Client: A tyrosine on one helix stands out at this site on ClpS, the ATP-dependent Clp protease adaptor from Bacteroidota. The target sequence is MDSNYTSRPQKISSEDTDNQRQASLVLHNDDTNTFDYVMETLVEVCNHSLTQAEQCATITHYKGKCEVRSGPYYEMKELRYQLISRGLKASVDH

My starting design is a 65-residue minibinder: MTREEFEELAAKEFGKDSPEYREFLKFMDSGKYSDLDPDSPAGKQFNKFFAENREEIREAMEKSQ

Structure prediction before any mutation:
Amino acid sequence: MDSNYTSRPQKISSEDTDNQRQASLVLHNDDTNTFDYVMETLVEVCNHSLTQAEQCATITHYKGKCEVRSGPYYEMKELRYQLISRGLKASVDH
Amino acid sequence: MTREEFEELAAKEFGKDSPEYREFLKFMDSGKYSDLDPDSPAGKQFNKFFAENREEIREAMEKSQ
Repeated sequence: MDSNYTSRPQKISSEDTDNQRQASLVLHNDDTNTFDYVMETLVEVCNHSLTQAEQCATITHYKGKCEVRSGPYYEMKELRYQLISRGLKASVDH
Repeated sequence: MTREEFEELAAKEFGKDSPEYREFLKFMDSGKYSDLDPDSPAGKQFNKFFAENREEIREAMEKSQ
């Protein structure tokens, strides 16, 4: 069997499993960013509508945190990086 | 405005005994965007509530800063 197509790696490792696990991207409240800035950032990074961003920013204000997206762990990590680079406080929970 | 005042504003809009207000409180308490379907009856009322009170909510958030 000459197809070393198992060369498309179909490996299962603990790291790959963790990266594909369902995860939550969580925005945390902070006192330095304006409400409008948080909303705009959620639209840009998380693909929220303005209404969804408004709701999430409001919940974050009153509850201290809000899950703003969910999906594969690796994707949530990338979005977290983008939120942090824009000055927001975010974590990934899985 | 305080969280309690915000929730009372929603109670006035939804009816405090309504299933939609109960879903609003669960969303406020869980803090999970994915728990609310925007096309559901509760989600539609959420959107209406925010749209009708947008300026008051925005002012409240700025004063809390």

How do they meet?

Consultant: That tyrosine, the target's Tyr62, is surrounded by binder Arg3, Phe6, Met28 and Met61. The binder's third helix lies along target Glu54, Gln55 and Thr58, and a binder loop pairs with the strand at target Glu67. Every structure and outcome here is a prediction, with no affinity measurement behind it.

Client: Each step mutates the parent, the best binder so far. What do M1F, M28F and K32R do?

Consultant: Computed binding goes down. In the parent, Met1's backbone hydrogen-bonds to target Tyr62, Met28 rests against that ring, and Lys32 leans on target Glu67. The variant has no reliable placement, so no single mutation can be blamed.

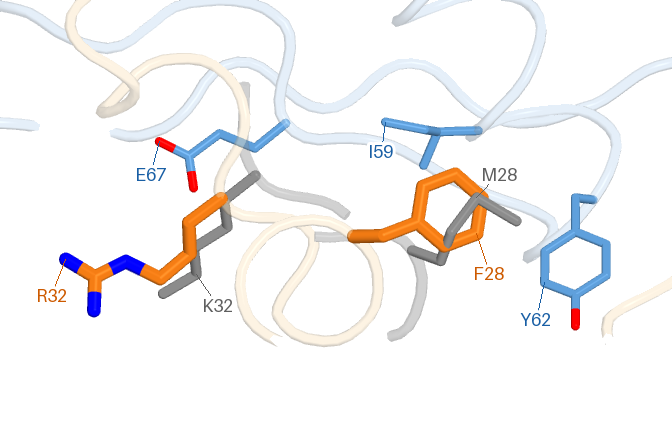
M28F and K32R near target Ile59, Tyr62 and Glu67, with old side chains gray, new ones orange and target residues blue. In every panel, a dashed line is a polar contact in that particular model; a bond that most other predictions lack is treated as absent in the text.

Client: What about R54P?

Consultant: Predicted affinity decreases. Binder Arg54 forms a salt bridge with target Glu54. The new complex is uncertain, but proline removes the charge and tends to disrupt helices, and either could matter.

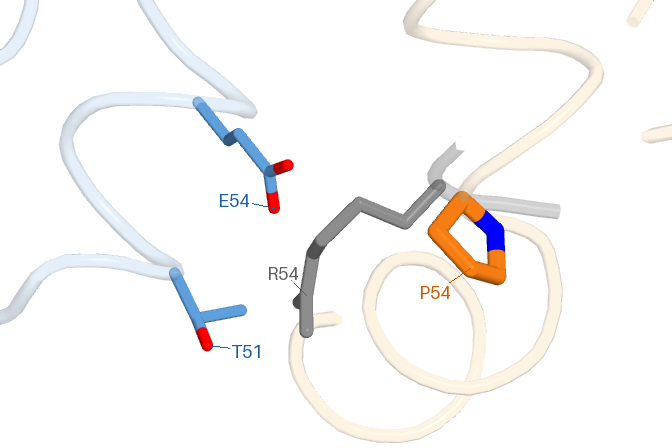
R54P beside target Thr51 and Glu54.

Client: And K32L, R54E and Q65K together?

Consultant: The modelled interaction gets weaker, with no dependable arrangement. Binder Lys32 contacts target Glu67, while the terminal Gln65 only grazes target Asn33. An acid replacing Arg54 plausibly repels target Glu54, though this step doesn't isolate that.

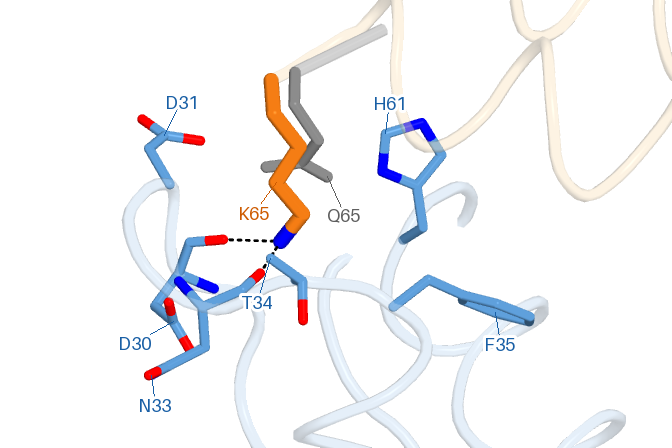
Q65K with target Asn33, Thr34, Phe35 and His61.

Client: How do F27I, D29S and F50D fare?

Consultant: They lower computed binding and leave the docking unresolved. Binder Phe27 has no consistent partner, but Asp29 pairs with target Lys63, and Phe50 covers target Glu54, Gln55 and Thr58. Losing a salt bridge could hurt, as could exchanging a ring for an acid beside another acid.

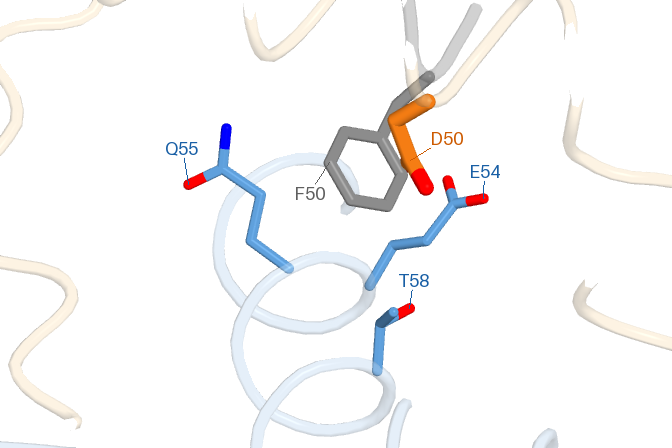
F50D against target Glu54, Gln55 and Thr58.

Client: What does S64P do?

Consultant: Predicted affinity is essentially unchanged, so the parent stays. Binder Ser64 only brushes target His61, and proline makes no lasting contact. Binder Met61 also slips off target Thr58. This near the chain's end, proline probably has little helix to disturb.

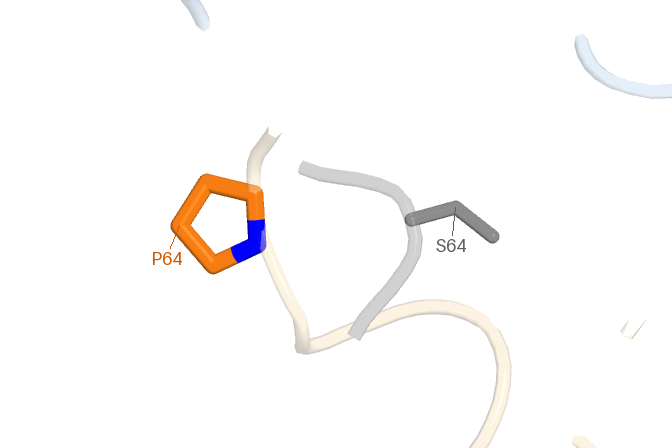
S64P, with the old binder overlaid on the new pose.

Client: Suppose we make F6M and Y33R.

Consultant: Computed binding drops sharply, and the binder's position becomes unclear. Its Phe6 sits on target Thr58 and Tyr62; its Tyr33 lies against target Gln52 and Cys56 and pairs backbones with Glu67. Flexible chains may be poor substitutes for these rings.

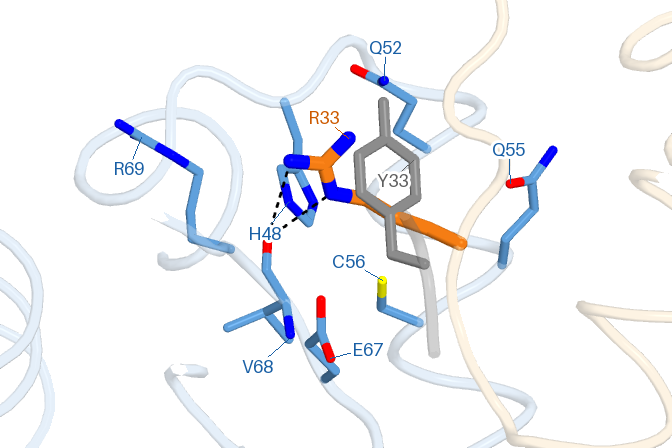
Y33R among target Gln52, Cys56, Glu67 and Arg69.

Client: What happens with F6K and D29G?

Consultant: The modelled interaction gets much weaker. There is no trustworthy structure, but lysine brings charge to the patch on target Thr58 and Tyr62, while glycine cannot keep binder Asp29's salt bridge to target Lys63. Both may contribute.

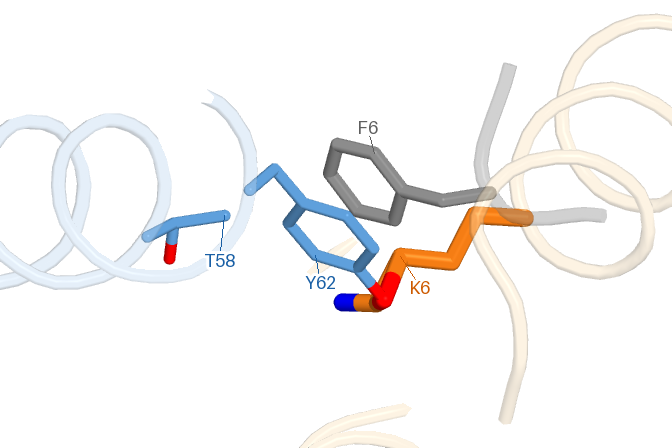
F6K next to target Thr58 and Tyr62.

Client: And M61E alone?

Consultant: Predicted affinity decreases. Binder Met61 nestles among target Phe35, Thr58, His61 and Tyr62. The variant cannot be placed with confidence, but burying a carboxylate in that largely aromatic hollow would likely cost too much hydration.

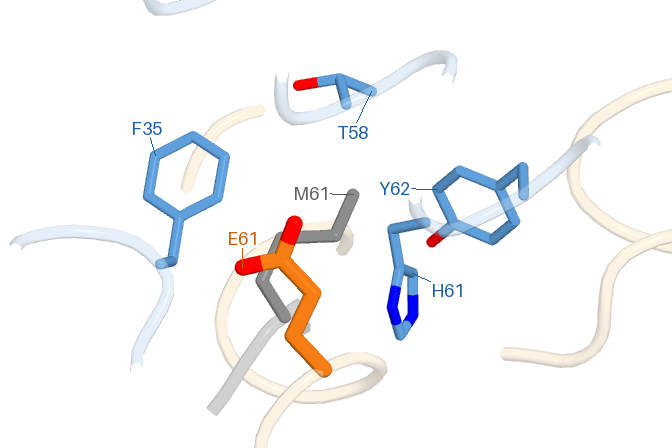
M61E amid target Phe35, Thr58, His61 and Tyr62.

Client: How about F6E?

Consultant: Computed binding goes down, without a settled pose. This lone mutation removes the binder's ring from target Thr58 and Tyr62, suggesting that nonpolar coverage matters there, although the ring may also support the binder's own fold.

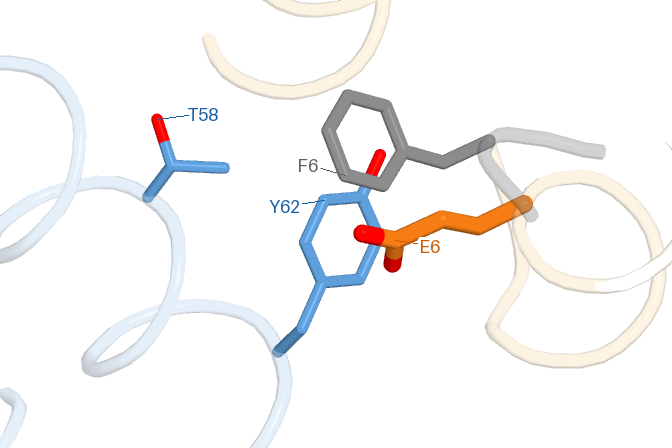
F6E facing target Thr58 and Tyr62.

Client: What comes of F27Q?

Consultant: Predicted affinity increases, and this becomes the parent. Where binder Phe27 had no regular contact, glutamine lightly touches target Gln55 and Ile59. Binder Met28 gains target Thr58, and Tyr33 shifts from target Gln52 and Cys56 onto Glu67 and Arg69, while binder Ser34 loses its hydrogen bond to Glu67. The benefit may come from this resettling more than from glutamine's own contacts.

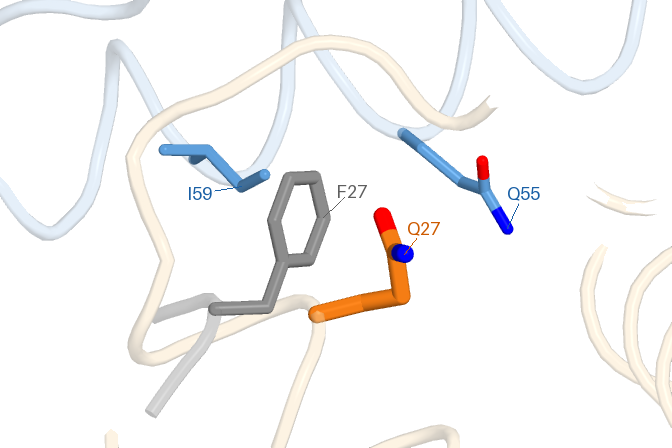
F27Q near target Gln55 and Ile59.

Client: What do F6I, N47F and M61E give?

Consultant: A steep fall in computed binding, with no credible docking. Binder Phe6 and Met61 both flank target Tyr62, and Asn47 makes a hydrogen bond to target Thr51 that phenylalanine's side chain cannot. M61E is already unfavorable alone; the others' shares are unknown.

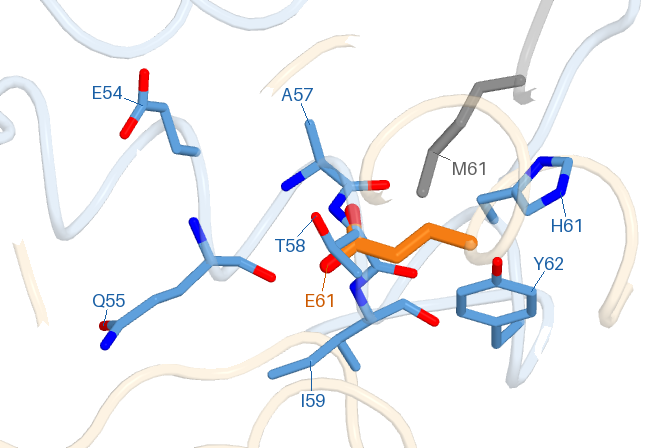
M61E near target Thr58, His61 and Tyr62, with the variant overlaid on the earlier pose.

Client: And M28Y with F50S?

Consultant: The modelled interaction weakens greatly, leaving the geometry in doubt. Binder Met28 fits against target Thr58 and Ile59, where tyrosine may be too bulky. Serine is probably too small to replace Phe50 over target Glu54 and Gln55.

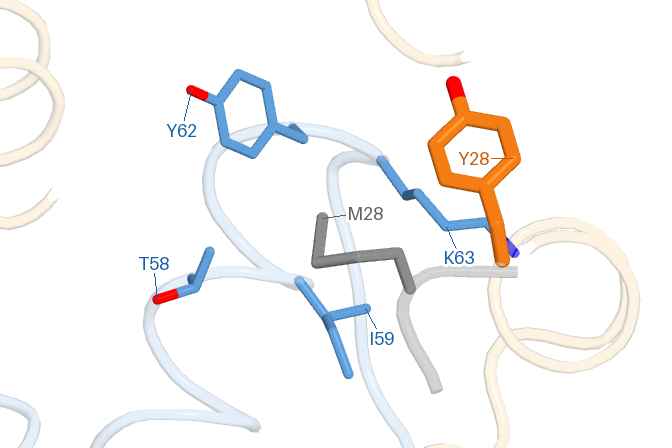
M28Y by target Thr58, Ile59, Tyr62 and Lys63.

Client: What about M28L, Q45M and N53H?

Consultant: Predicted affinity decreases substantially. Binder positions 45 and 53 stay clear of the target, while Leu28 only skims the target Thr58 and Ile59 that methionine pressed against. Binder Tyr33 moves toward target His48 and Cys56, losing its packing on Glu67 and hydrogen bond to Ser70. Branched leucine may fit poorly, though the other mutations could act indirectly.

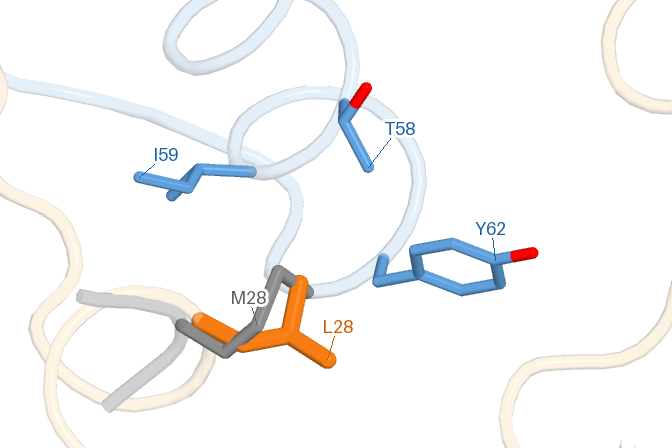
M28L with target Thr58, Ile59 and Tyr62.

Client: What does F50W do by itself?

Consultant: Computed binding goes down a long way. Tryptophan keeps phenylalanine's contacts with target Glu54 and Gln55 and adds Thr51 and Thr58, but binder Met28 loses target Thr58 and Ile59. The larger ring may improve its own coverage at a neighbor's expense.

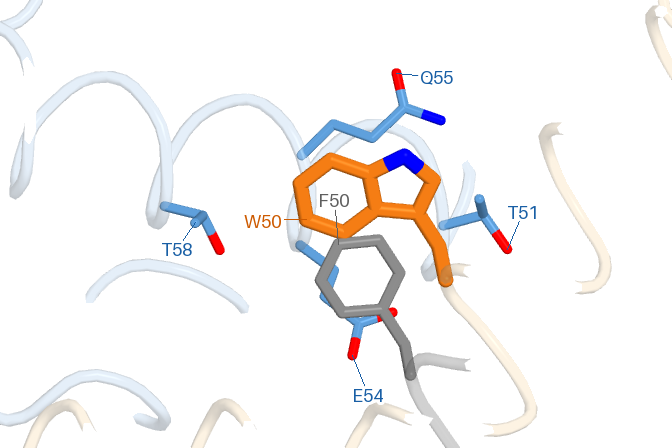
F50W over target Thr51, Glu54, Gln55 and Thr58.

Client: And R3K, F50W and R58Y combined?

Consultant: The modelled interaction gets stronger, giving a new parent. Binder Lys3 stays on target Tyr62 without arginine's close approach to the like-charged target Lys63. Trp50 lies on target Thr51, Glu54 and Gln55, hydrogen-bonding to the last. Binder position 58 gives up a salt bridge to target Asp36; its tyrosine instead meets target Phe35 and Met39 and hydrogen-bonds to Glu54. Since F50W alone is unfavorable, one or both companions presumably make the difference.

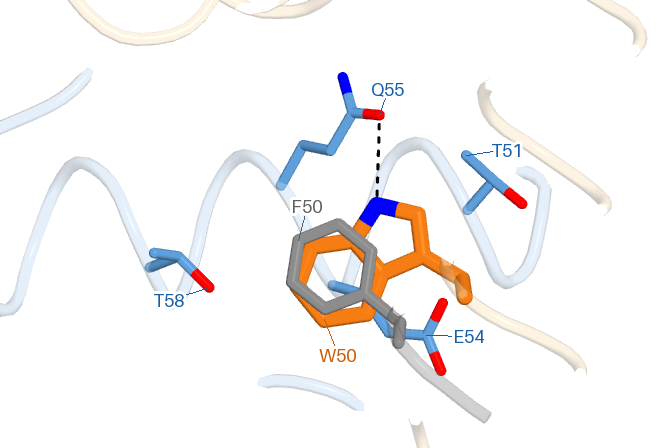
F50W alongside target Thr51, Glu54, Gln55 and Thr58.

Client: How do K3N, D29E and N47S turn out?

Consultant: Predicted affinity falls markedly, and no convincing complex emerges. Binder Lys3 rests on target Tyr62, Asp29 pairs with target Lys63, and Asn47 bonds to target Thr51. All three replacements stay polar but change length, so reach may matter.

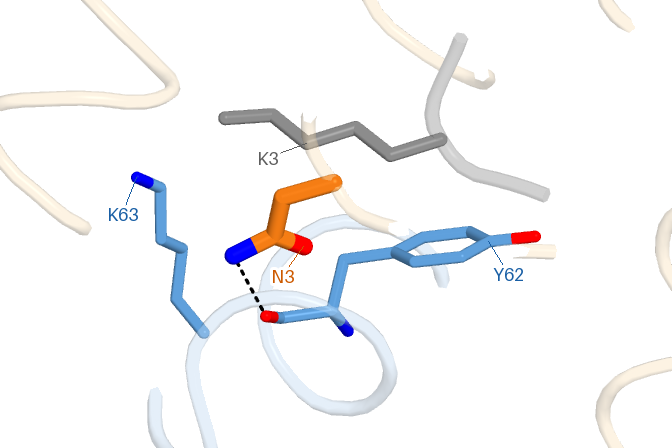
K3N beside target Tyr62 and Lys63.

Client: What of D29Y, W50M and R54I?

Consultant: Computed binding is far lower, with the pose undetermined. The mutations remove the binder's salt bridges to target Lys63 and Glu54, plus the indole that hydrogen-bonds to target Gln55. Uncharged replacements probably cannot make up for those pairings.

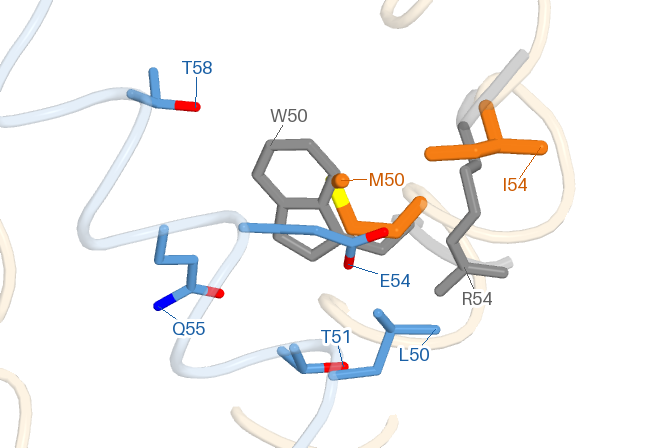
W50M and R54I near target Leu50, Glu54 and Gln55, with the variant overlaid on the earlier pose.

Client: And K3R with E62K?

Consultant: The modelled interaction becomes considerably weaker. Binder Arg3 touches target Tyr62 as lysine does. Binder Glu62, however, hydrogen-bonds to the backbone of target Phe35 and Asp36, and lysine loses hold there. Binder Met28 also leaves target Gln55 and Thr58. The missing carboxylate is a plausible cause, though reversing R3K may contribute.

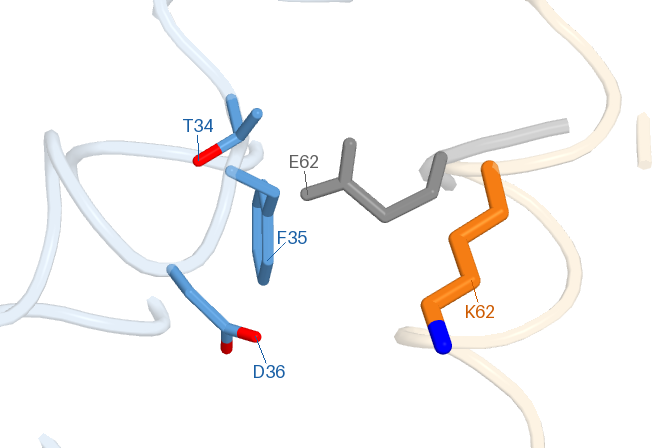
E62K near target Thr34, Phe35 and Asp36.

Client: What do K63A and S64D do?

Consultant: Predicted affinity increases, and both are carried forward. Binder position 63 has no stable target contact either way, but Asp64 packs against and hydrogen-bonds to target His61, which serine scarcely reached. Target Gln55 trades its contacts with binder Trp50 for hydrogen bonds from binder Gln27 and the Lys32 backbone. The histidine contact may explain the gain, but neither mutation is isolated.

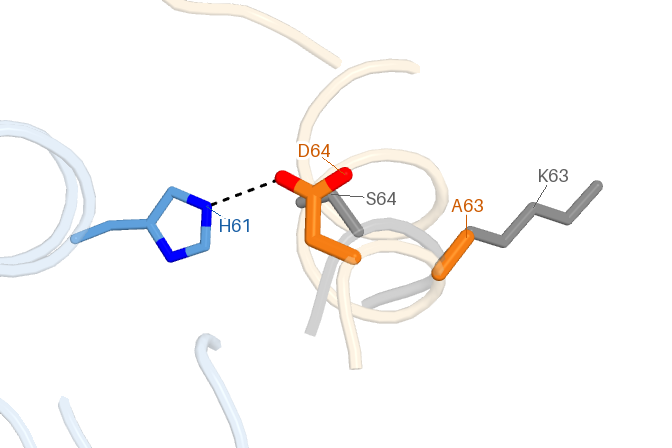
S64D and K63A with target His61.

Client: Which design is best overall?

Consultant: That one, carrying R3K, F27Q, F50W, R58Y, K63A and S64D. Its computed binding is far above the start's, and its interface is confidently modelled: MTKEEFEELAAKEFGKDSPEYREFLKQMDSGKYSDLDPDSPAGKQFNKFWAENREEIYEAMEADQ

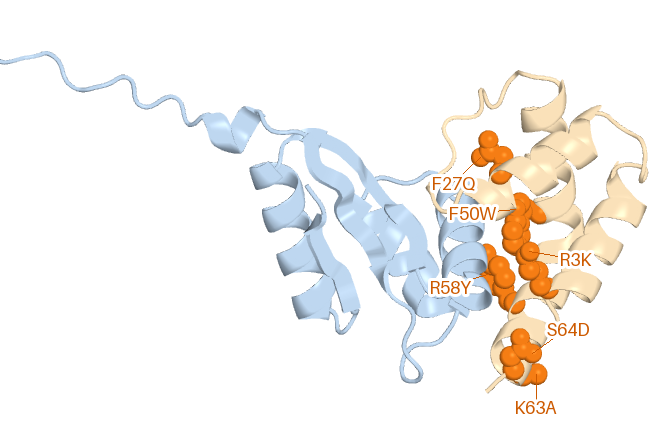
The final complex, target pale blue and binder pale orange, with side chains that differ from the start as orange spheres.

Client: So what does this target want from a binder?

Consultant: The predictions favor nonpolar packing around target Thr58, Tyr62 and Phe35, supplied by binder Phe6, Met28 and Met61, with Tyr58 reaching target Met39 and Tyr33 lying along the Glu67 strand. Around that core they favor matched polar partners: binder Asp29 for target Lys63, Arg54 for target Glu54, Gln27 for target Gln55, Asn47 for target Thr51, Glu62 for the target Phe35 backbone and Asp64 for target His61. Many of these rest on grouped mutations, so their individual worth is uncertain.

They disfavor acids at binder positions 6 and 61, proline at 54 and, more tentatively, replacing Met28. Binder position 50 appears to want an aromatic ring, but tryptophan is favored only in company, so extra bulk should be judged by what happens to its neighbors' contacts.